Client: The target is a helix-turn-helix domain-containing protein from Actinomycetes: MTTATARGPLTQDELLALPAAVDVETAGRAFGIGRTTAYALVRTDQFPCKVIRAGRTVRVVTEDMLRVLAITPGNGDGAGSSHPTPPAENSSHHQR

The starting antibody Fv, numbered sequentially along each chain, is: VH: EVQLVESGAEVVKPGASVKMSCKASGYTFRLSAMHWIKQTPGQGLEWIGAIFVVDGETSYTQKFKVKATLTSDKSSSTAYMQLSSLTSEDSAVYFCARTPIPAALKMDYWGQGTSVTVSS VL: DIVMTQSPASLTVSLGQRATISCRASKSIYVEGVNFLHWYQQRPGQPPKLLIYLASNLESGVPARFNGSGSGTDFTLNIHPVEEEDAATYYCQHSYSSPHTFGSGTKLEIK

Structure prediction before any mutation:
């Protein structure tokens, strides 16, 4: 469909097209969680991947997000090892 | 469909070490955290710590930082806890419990428990 | 460490009545619309089972007679109507920060 991402998880192609840093809501969609929960996890330092704070702005590092999701951008391995597979339930604990 | 199967009961002597396992199936193990919880007879639940499978990072309750070591093996979908320098205070049932990513939400599936008895 | 205080330590409730169990956190576990509080049931001889997550969300497969409420530091688990199978120990737990401590438990007996 046009965008799998309006209210659902991001596809692998969509994840690979993300800019180097994304907002919290977009990162939440990669993990299959809503904006409210994603922001609460950021505020408690429990988001599943690296977060950058610059003043009042909070961004999630796309490269780290792809690492956590096991998505490999276009290397020599024949890429596309899987479509983005947000966990069926994004409840994993990360203390960072 | 999600299952966590823990290793069998252990009877050990004081001063020994024990390493127990929690084998996971029915979900993507890499994208989860495994928690370990102690329950002594007649007592409540004590959170020991958790391991984030993706990178092996661990977090512990302070009292268990020396006592317990958490590891995991992605290839076998198995989490491990080693308890060292055992005393009678370590006799308990030990549960593993998973959280999907993000780990802060809930521990939705639990293993059946591993009984450890430390006797002289 | 955040201390989770449950009350009462035990209660006995008649079949069909309401059981009310309280849990208080030593500091607020509310952030951005989310309460990092969970409830578990442990029947004798069984592992704990998740009932309610994030204070008020019923886990799949859990009967609607279980209801969680509260925010900030004060939380309540209600069971109504109480059934025989509800005889168990109930634990609250926070996941706000490490360590993810449990409450001391509340034993529910059915008379």
């Amino acid at each position: 469909m046009t965008t799998a991402t309006a209210r659902g998880p991001l596809t692998q192609d969509e994840l690979l097209a993300l800019p180097a840093a994304v907002d919290v809501e977009t990162a939440g969609r990669a993990f299959g969680i809503g904006r409210t929960t994603a922001y609460a996890l950021v505020r408690t330092d429990q988001f599943p991947c690296k977060v950058i704070r610059a003043g009042r702005t909070v961004r999630v590092v796309t490269e780290d997000m792809l690492r956590v999701l096991a998505i490999t951008p276009g290397n020599g391995d024949g890429a596309g090892s899987s479509h983005p597979t947000p966990p069926a339930e994004n409840s994993s604990h990360h203390q960072r | 469909e999600v299952q966590l199967v823990e290793s069998g009961a252990e009877v050990v002597k004081p001063g020994a070490s024990v390493k127990m396992s929690c084998k996971a199936s029915g979900y993507t193990f890499r994208l989860s955290a495994m928690h370990w919880i102690k329950q002594t007879p007649g007592q409540g639940l004590e959170w020991i710590g958790a391991i984030f499978v993706v990178d092996g990072e661990t977090s512990y309750t302070q009292k268990f930082k020396v006592k317990a070591t958490l590891t995991s093996d992605k290839s076998s979908s198995t989490a491990y806890m080693q308890l060292s320098s055992l005393t009678s205070e370590d006799s308990a049932v030990y549960f593993c419990a998973r959280t999907p990513i993000p780990a802060a939400l809930k521990m939705d599936y639990w293993g059946q428990g591993t009984s450890v008895t430390v006797s002289s | 460490d955040i201390v989770m205080t449950q009350s009462p330590a035990s209660l006995t409730v008649s079949l069909g009545q309401r059981a009310t169990i309280s849990c208080r956190a030593s500091k607020s576990i509310y952030v951005e619309g989310v309460n990092f509080l969970h409830w578990y049931q442990q029947r004798p001889g069984q592992p704990p089972k998740l009932l309610i997550y994030l204070a008020s969300n019923l886990e799949s497969g859990v009967p609607a007679r279980f209801n969680g409420s509260g925010s900030g530091t004060d939380f309540t688990l209600n069971i109504h109507p109480v059934e025989e199978e509800d005889a168990a120990t109930y634990y609250c737990q926070h996941s706000y920060s490490s360590p993810h401590t449990f409450g001391s438990g509340t034993k529910l007996e059915i008379k």

Consultant: All structures and binding outcomes here are computed predictions, not measurements.

Client: How would binding shift with LC Gly33 to Pro and LC Ser95 to Tyr?

Consultant: It would likely weaken sharply, with no reliable pose. In the parent, Gly33 in CDR-L1 grazes target Thr36, and the Ser95 backbone in CDR-L3 hydrogen-bonds to target Gln46. Proline may distort the first loop, or tyrosine crowd the second.

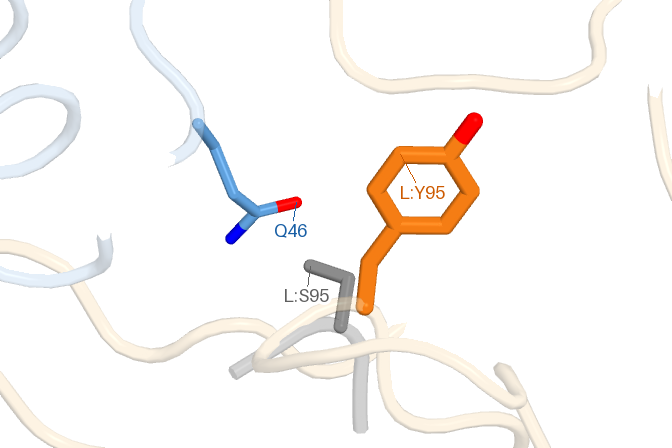
LC Ser95 to Tyr near target Gln46, with the old side chain gray, the new orange and the target blue. The close-ups each come from a single predicted structure, whose polar contacts are dashed; the text counts only contacts that most of the models share.

Client: How do HC Ala104 to His and LC Glu32 to Leu look?

Consultant: Very poor; predicted binding collapses, leaving no dependable pose. Ala104 in CDR-H3 has no steady contact to lose, but Glu32 lies against target Ala40 and forms a salt bridge with target Arg43, which leucine cannot do.

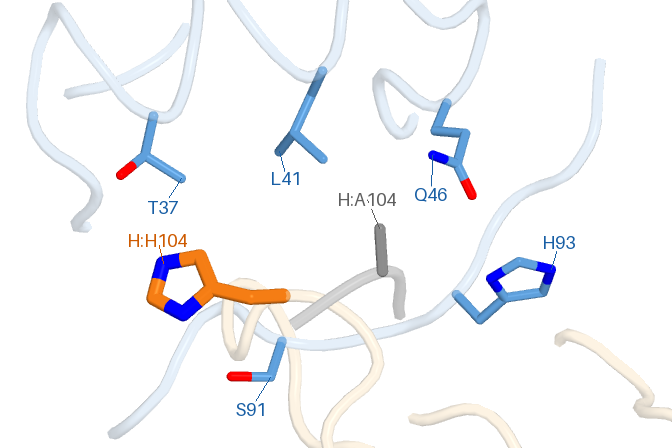
HC Ala104 to His near target Thr37, Leu41 and Gln46, overlaid on the parent's pose.

Client: Do HC Ile101 to Asn and HC Lys106 to Ser make a weaker binder?

Consultant: Yes, weaker in the model. Ile101 in CDR-H3 packs against target Phe31 and Pro48, a greasy patch that probably suits polar asparagine poorly; it only brushes Phe31. Position 106 makes no steady contact either way. The pose moves, and despite new packing by HC Pro102 and Ala103, HC Arg30 loses its hydrogen bond to target Arg67.

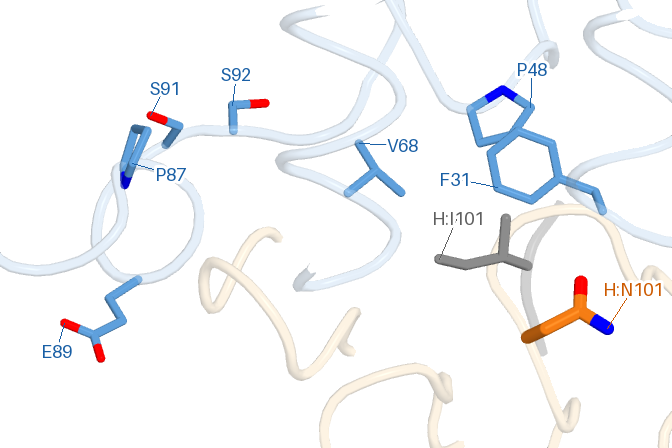
HC Ile101 to Asn near target Phe31, Pro48 and Val68.

Client: Would a mutant with HC Pro102 to Ser and HC Leu105 to Thr bind less well than the parent?

Consultant: No, it is predicted to bind better, and becomes the parent. The pose shifts: Pro102 rests on target Ile33 and Pro48, whereas serine meets target Gly32. Thr105 grazes target Leu41 and Gln46, where leucine has no steady contact. Removing proline may let CDR-H3 settle, though either change could be responsible.

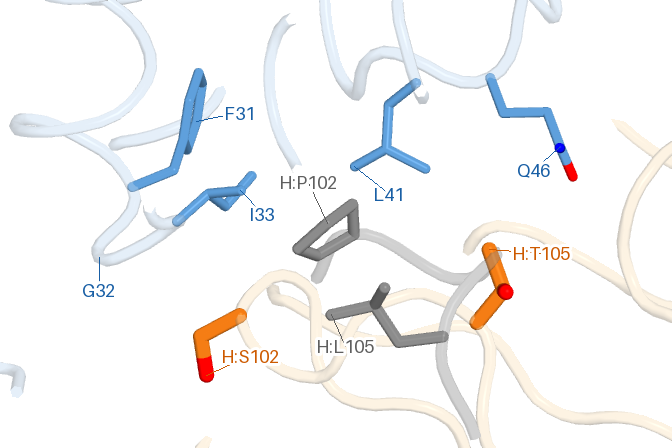
HC Pro102 to Ser and Leu105 to Thr near target Gly32, Ile33, Leu41 and Gln46, with the old binder overlaid on the new pose.

Client: True or false: with HC Leu31 to Ile and LC Tyr96 to Asp, binding falls below the parent's.

Consultant: True, far below in the prediction, and no pose is trustworthy. Leu31 in CDR-H1 touches target Val68, while Tyr96 covers target Thr44 and bonds to Gln46 through its own backbone. Isoleucine alters a hydrophobic shape; aspartate, more drastically, swaps a ring for a charge.

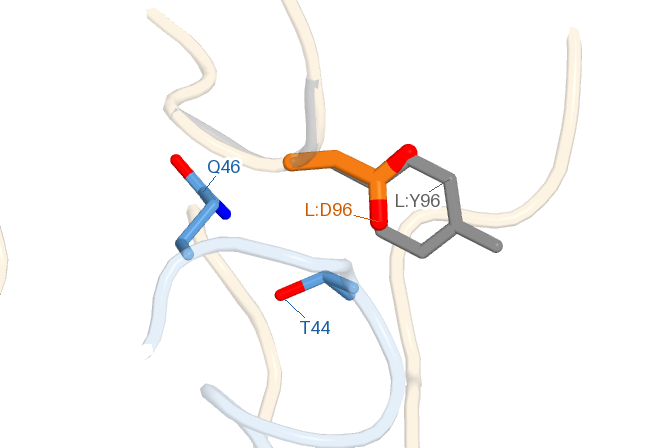
LC Tyr96 to Asp near target Thr44 and Gln46, overlaid on the parent's pose.

Client: What happens to binding with LC Phe36 to Pro and LC Tyr96 to Ile?

Consultant: It would probably weaken greatly; the model finds no convincing pose. Phe36 sits on Ala40, Leu41 and Thr44 of a target helix, and Tyr96 shares Thr44. Removing both rings presumably leaves that face poorly covered.

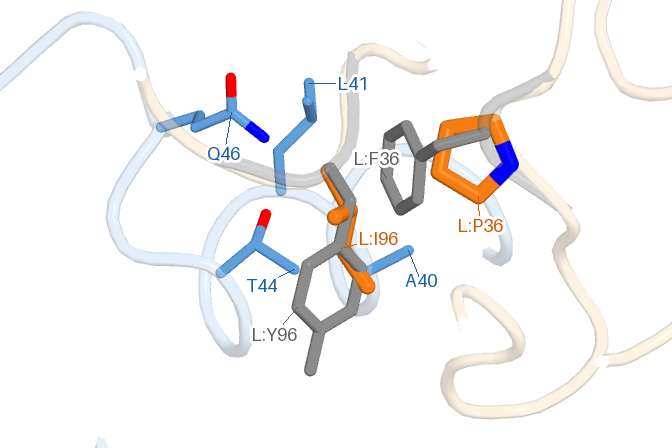
LC Phe36 to Pro and Tyr96 to Ile near target Ala40, Leu41, Thr44 and Gln46, overlaid on the parent's pose.

Client: How do HC Arg30 to Thr and HC Asp55 to Ile look?

Consultant: Very poor; computed binding deteriorates steeply. Arg30 hydrogen-bonds to the backbone of target Arg67 and Val68, while short threonine makes no steady contact. Asp55 in CDR-H2 forms a salt bridge with Arg67, which isoleucine merely skims. New packing of HC Leu31 on target Leu69 apparently cannot compensate.

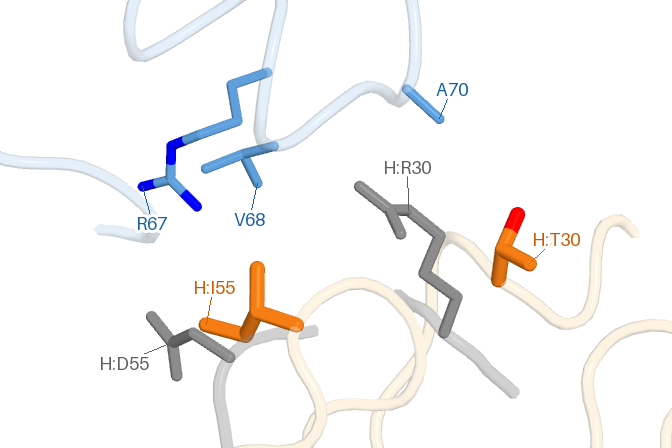
HC Arg30 to Thr and Asp55 to Ile near target Arg67, Val68 and Ala70.

Client: Is the binder weaker with LC Leu54 to His and LC Ser95 to Tyr?

Consultant: Yes, it is predicted to be much weaker, without a settled pose. Leu54 in CDR-L2 only grazes target Thr37. Tyr95 now accompanies a large loss with two different partners, suggesting too little room for a ring beside target Gln46.

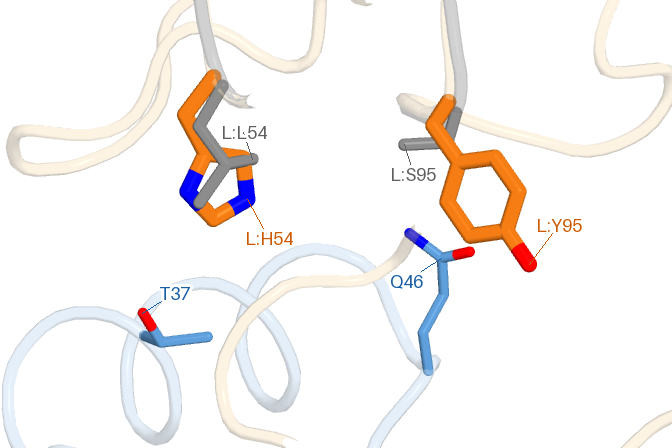
LC Ser95 to Tyr and Leu54 to His near target Gln46 and Thr37, overlaid on the parent's pose.

Client: Would HC Arg30 to Met with LC Ser97 to Lys bind less well?

Consultant: Yes, less well by prediction. Methionine is long but cannot donate arginine's hydrogen bonds, and just brushes target Arg67 and Val68. Position 97 grazes target Gln46 either way. HC Leu31 gains contact with target Phe31, and HC Ser102 and Ala104 with Gln46, seemingly too little to compensate.

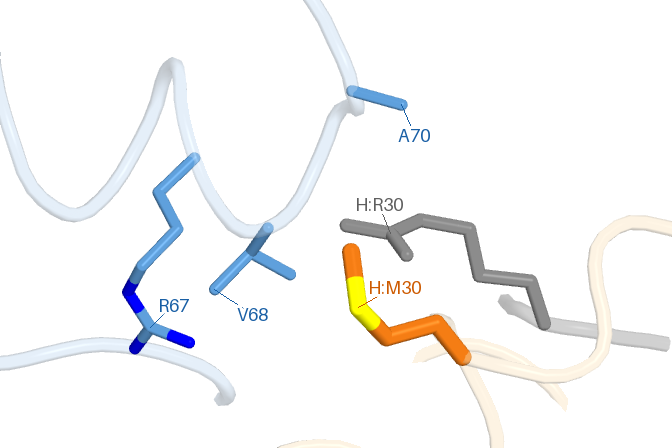
HC Arg30 to Met near target Arg67, Val68 and Ala70.

Client: True or false: HC Arg30 to Ile with HC Ile101 to Gly falls short of the parent.

Consultant: True; modelled binding drops heavily, and the pose is unresolved. Isoleucine cannot supply Arg30's bonds to the target backbone, and glycine has no side chain to cover target Phe31 and Pro48.

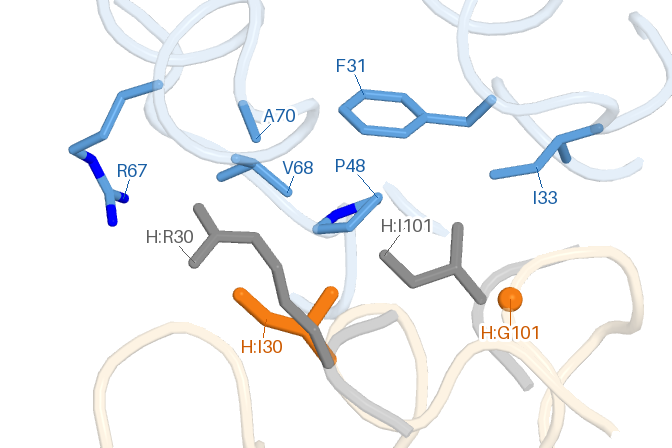
HC Arg30 to Ile and Ile101 to Gly near target Phe31, Pro48, Arg67 and Val68, overlaid on the parent's pose.

Client: How would binding shift with HC Arg30 to Lys and LC Tyr96 to Leu?

Consultant: It would likely weaken a great deal. Lysine keeps the charge but loses the hydrogen bonds, only skimming target Arg67 and Ala70, so arginine's branched tip may matter. Leu96 keeps the backbone bond to target Gln46 but loses the packing on Thr44.

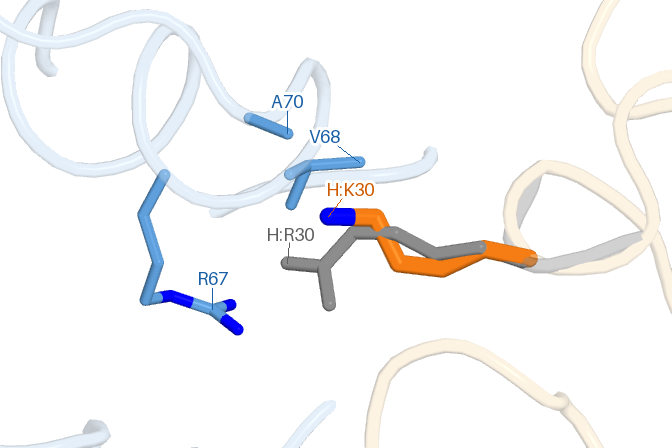
HC Arg30 to Lys near target Arg67, Val68 and Ala70, with the old binder overlaid on the new pose.

Client: How do HC Ser102 to Leu and LC Phe36 to Ser look?

Consultant: Very poor; predicted binding plunges and no credible pose remains. Leucine may be too bulky where Ser102 meets target Gly32, and serine is probably too small and polar to replace Phe36 on the target helix.

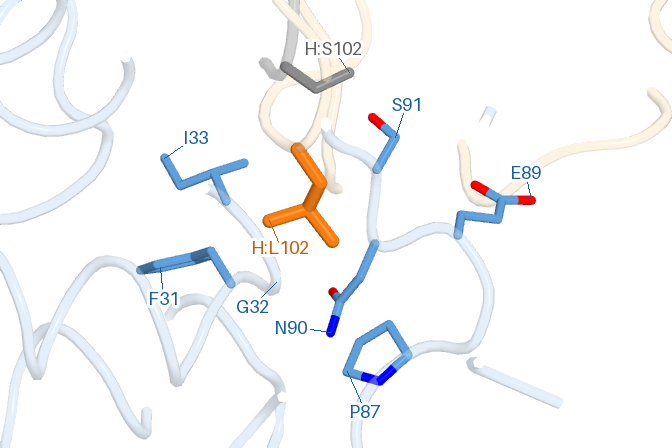
HC Ser102 to Leu near target Phe31, Gly32 and Ile33.

Client: Do LC Glu32 to Arg and LC Phe36 to Tyr weaken the binder?

Consultant: Yes, severely in the prediction, which yields no firm pose. Arginine puts a like charge where Glu32 pairs with target Arg43, inviting repulsion. Tyrosine adds a hydroxyl to the ring lying on target Ala40, Leu41 and Thr44.

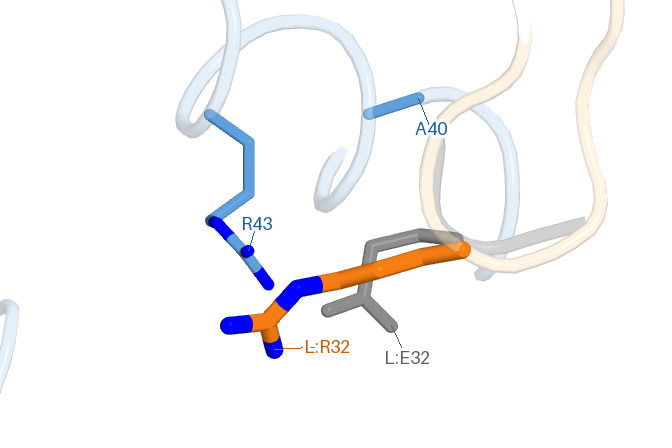
LC Glu32 to Arg near target Ala40 and Arg43, overlaid on the parent's pose.

Client: Would HC Ala33 to Tyr with HC Ile101 to Leu bind less well than the parent?

Consultant: No, it is expected to bind better, and both changes carry forward. The pose shifts, and Tyr33 in CDR-H1 lightly touches target Pro48, where alanine has no steady contact. Leu101 keeps isoleucine's hydrophobic packing on target Phe31 and Pro48. Such modest differences do not fully explain the gain.

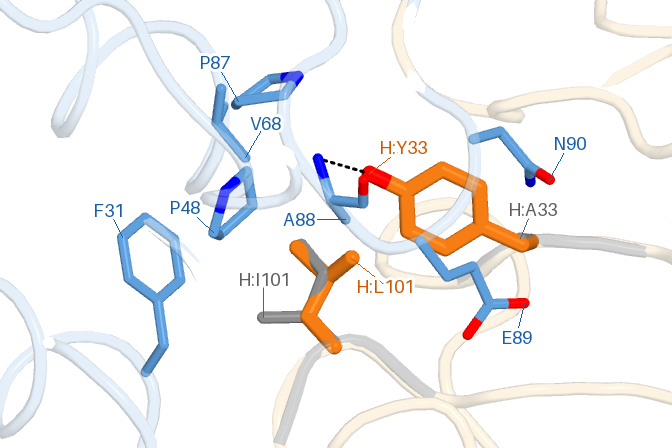
HC Ile101 to Leu and Ala33 to Tyr near target Phe31, Pro48 and Val68, with the old binder overlaid on the new pose.

Client: True or false: with HC Leu101 to Ile and LC Ser95 to Thr, binding no longer matches the parent's.

Consultant: It exceeds the parent's in the model, so this mutant takes over. The restored Ile101 covers the same patch, and Thr95 keeps the backbone bond to target Gln46. As the pose adjusts, LC His100 gains a hydrogen bond to Gln46, a plausible benefit that neither change can claim alone.

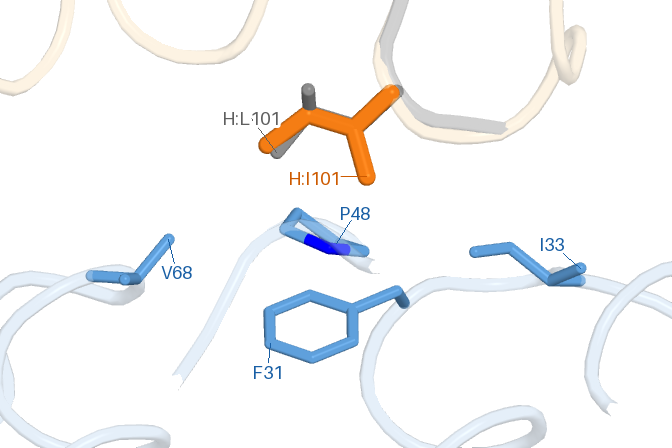
HC Leu101 to Ile near target Phe31, Ile33 and Pro48, with the old binder overlaid on the new pose.

Client: How would binding shift with HC Tyr27 to Arg and HC Val54 to Tyr?

Consultant: It would probably weaken sharply. Position 27 has no steady contact either way. Tyr54 keeps valine's contact with target Val68 and adds packing and a hydrogen bond with Arg67, yet LC His100 loses its bond to target Gln46. The contacts alone do not account for so large a drop.

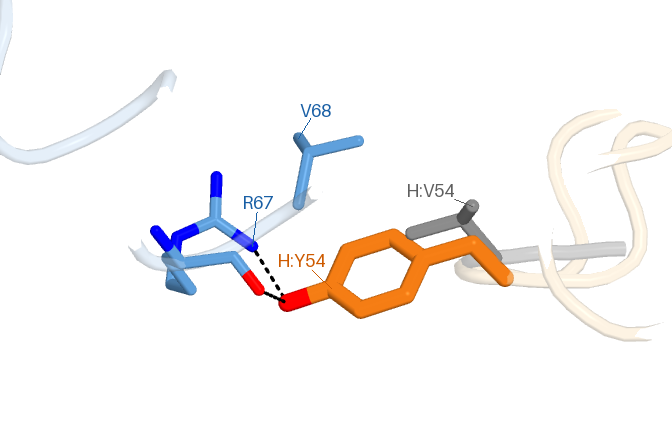
HC Val54 to Tyr near target Arg67 and Val68.

Client: How do HC Leu31 to Met and LC Phe36 to Tyr look?

Consultant: Very poor; computed binding falls steeply, with no reliable pose. Methionine may fit target Val68 less snugly than leucine. Tyr36 again accompanies a large loss, hinting that its hydroxyl is unwelcome against the target helix.

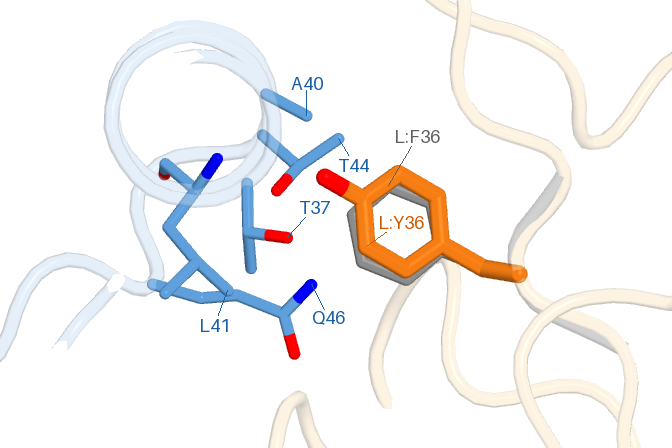
LC Phe36 to Tyr near target Ala40, Leu41 and Thr44, overlaid on the parent's pose.

Client: Which design is best overall?

Consultant: The one carrying HC Tyr33, Ser102 and Thr105 with LC Thr95. It has a confidently modelled interface and is predicted to bind far better than the start: VH: EVQLVESGAEVVKPGASVKMSCKASGYTFRLSYMHWIKQTPGQGLEWIGAIFVVDGETSYTQKFKVKATLTSDKSSSTAYMQLSSLTSEDSAVYFCARTPISAATKMDYWGQGTSVTVSS VL: DIVMTQSPASLTVSLGQRATISCRASKSIYVEGVNFLHWYQQRPGQPPKLLIYLASNLESGVPARFNGSGSGTDFTLNIHPVEEEDAATYYCQHTYSSPHTFGSGTKLEIK

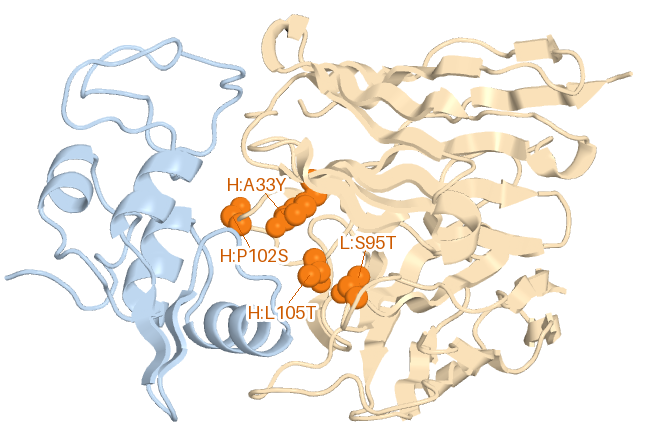
The final complex, with the target pale blue, the binder pale orange and side chains differing from the start as orange spheres.

Client: What does this target want from a binder?

Consultant: On the heavy chain, the predictions favor Arg30 bonding to the backbone of target Arg67 and Val68, with hydrophobic Leu31 and Val54 on Val68. They favor isoleucine or leucine at 101 against target Phe31 and Pro48, and a small serine at 102 beside target Gly32.

On the light chain, they favor acidic Glu32 opposite target Arg43, with Val31, Val34, Phe36 and Tyr96 covering the target helix from Thr36 to Thr44. Target Gln46 takes hydrogen bonds from His100 and the backbones of Tyr96 and a small residue at 95.

Since every mutant pairs two changes, individual effects remain inferences. Still, the predictions argue against replacing HC Arg30, even with lysine, putting asparagine or glycine at HC 101, removing the negative charge at LC 32, placing a ring at LC 95, or altering LC Phe36 or Tyr96.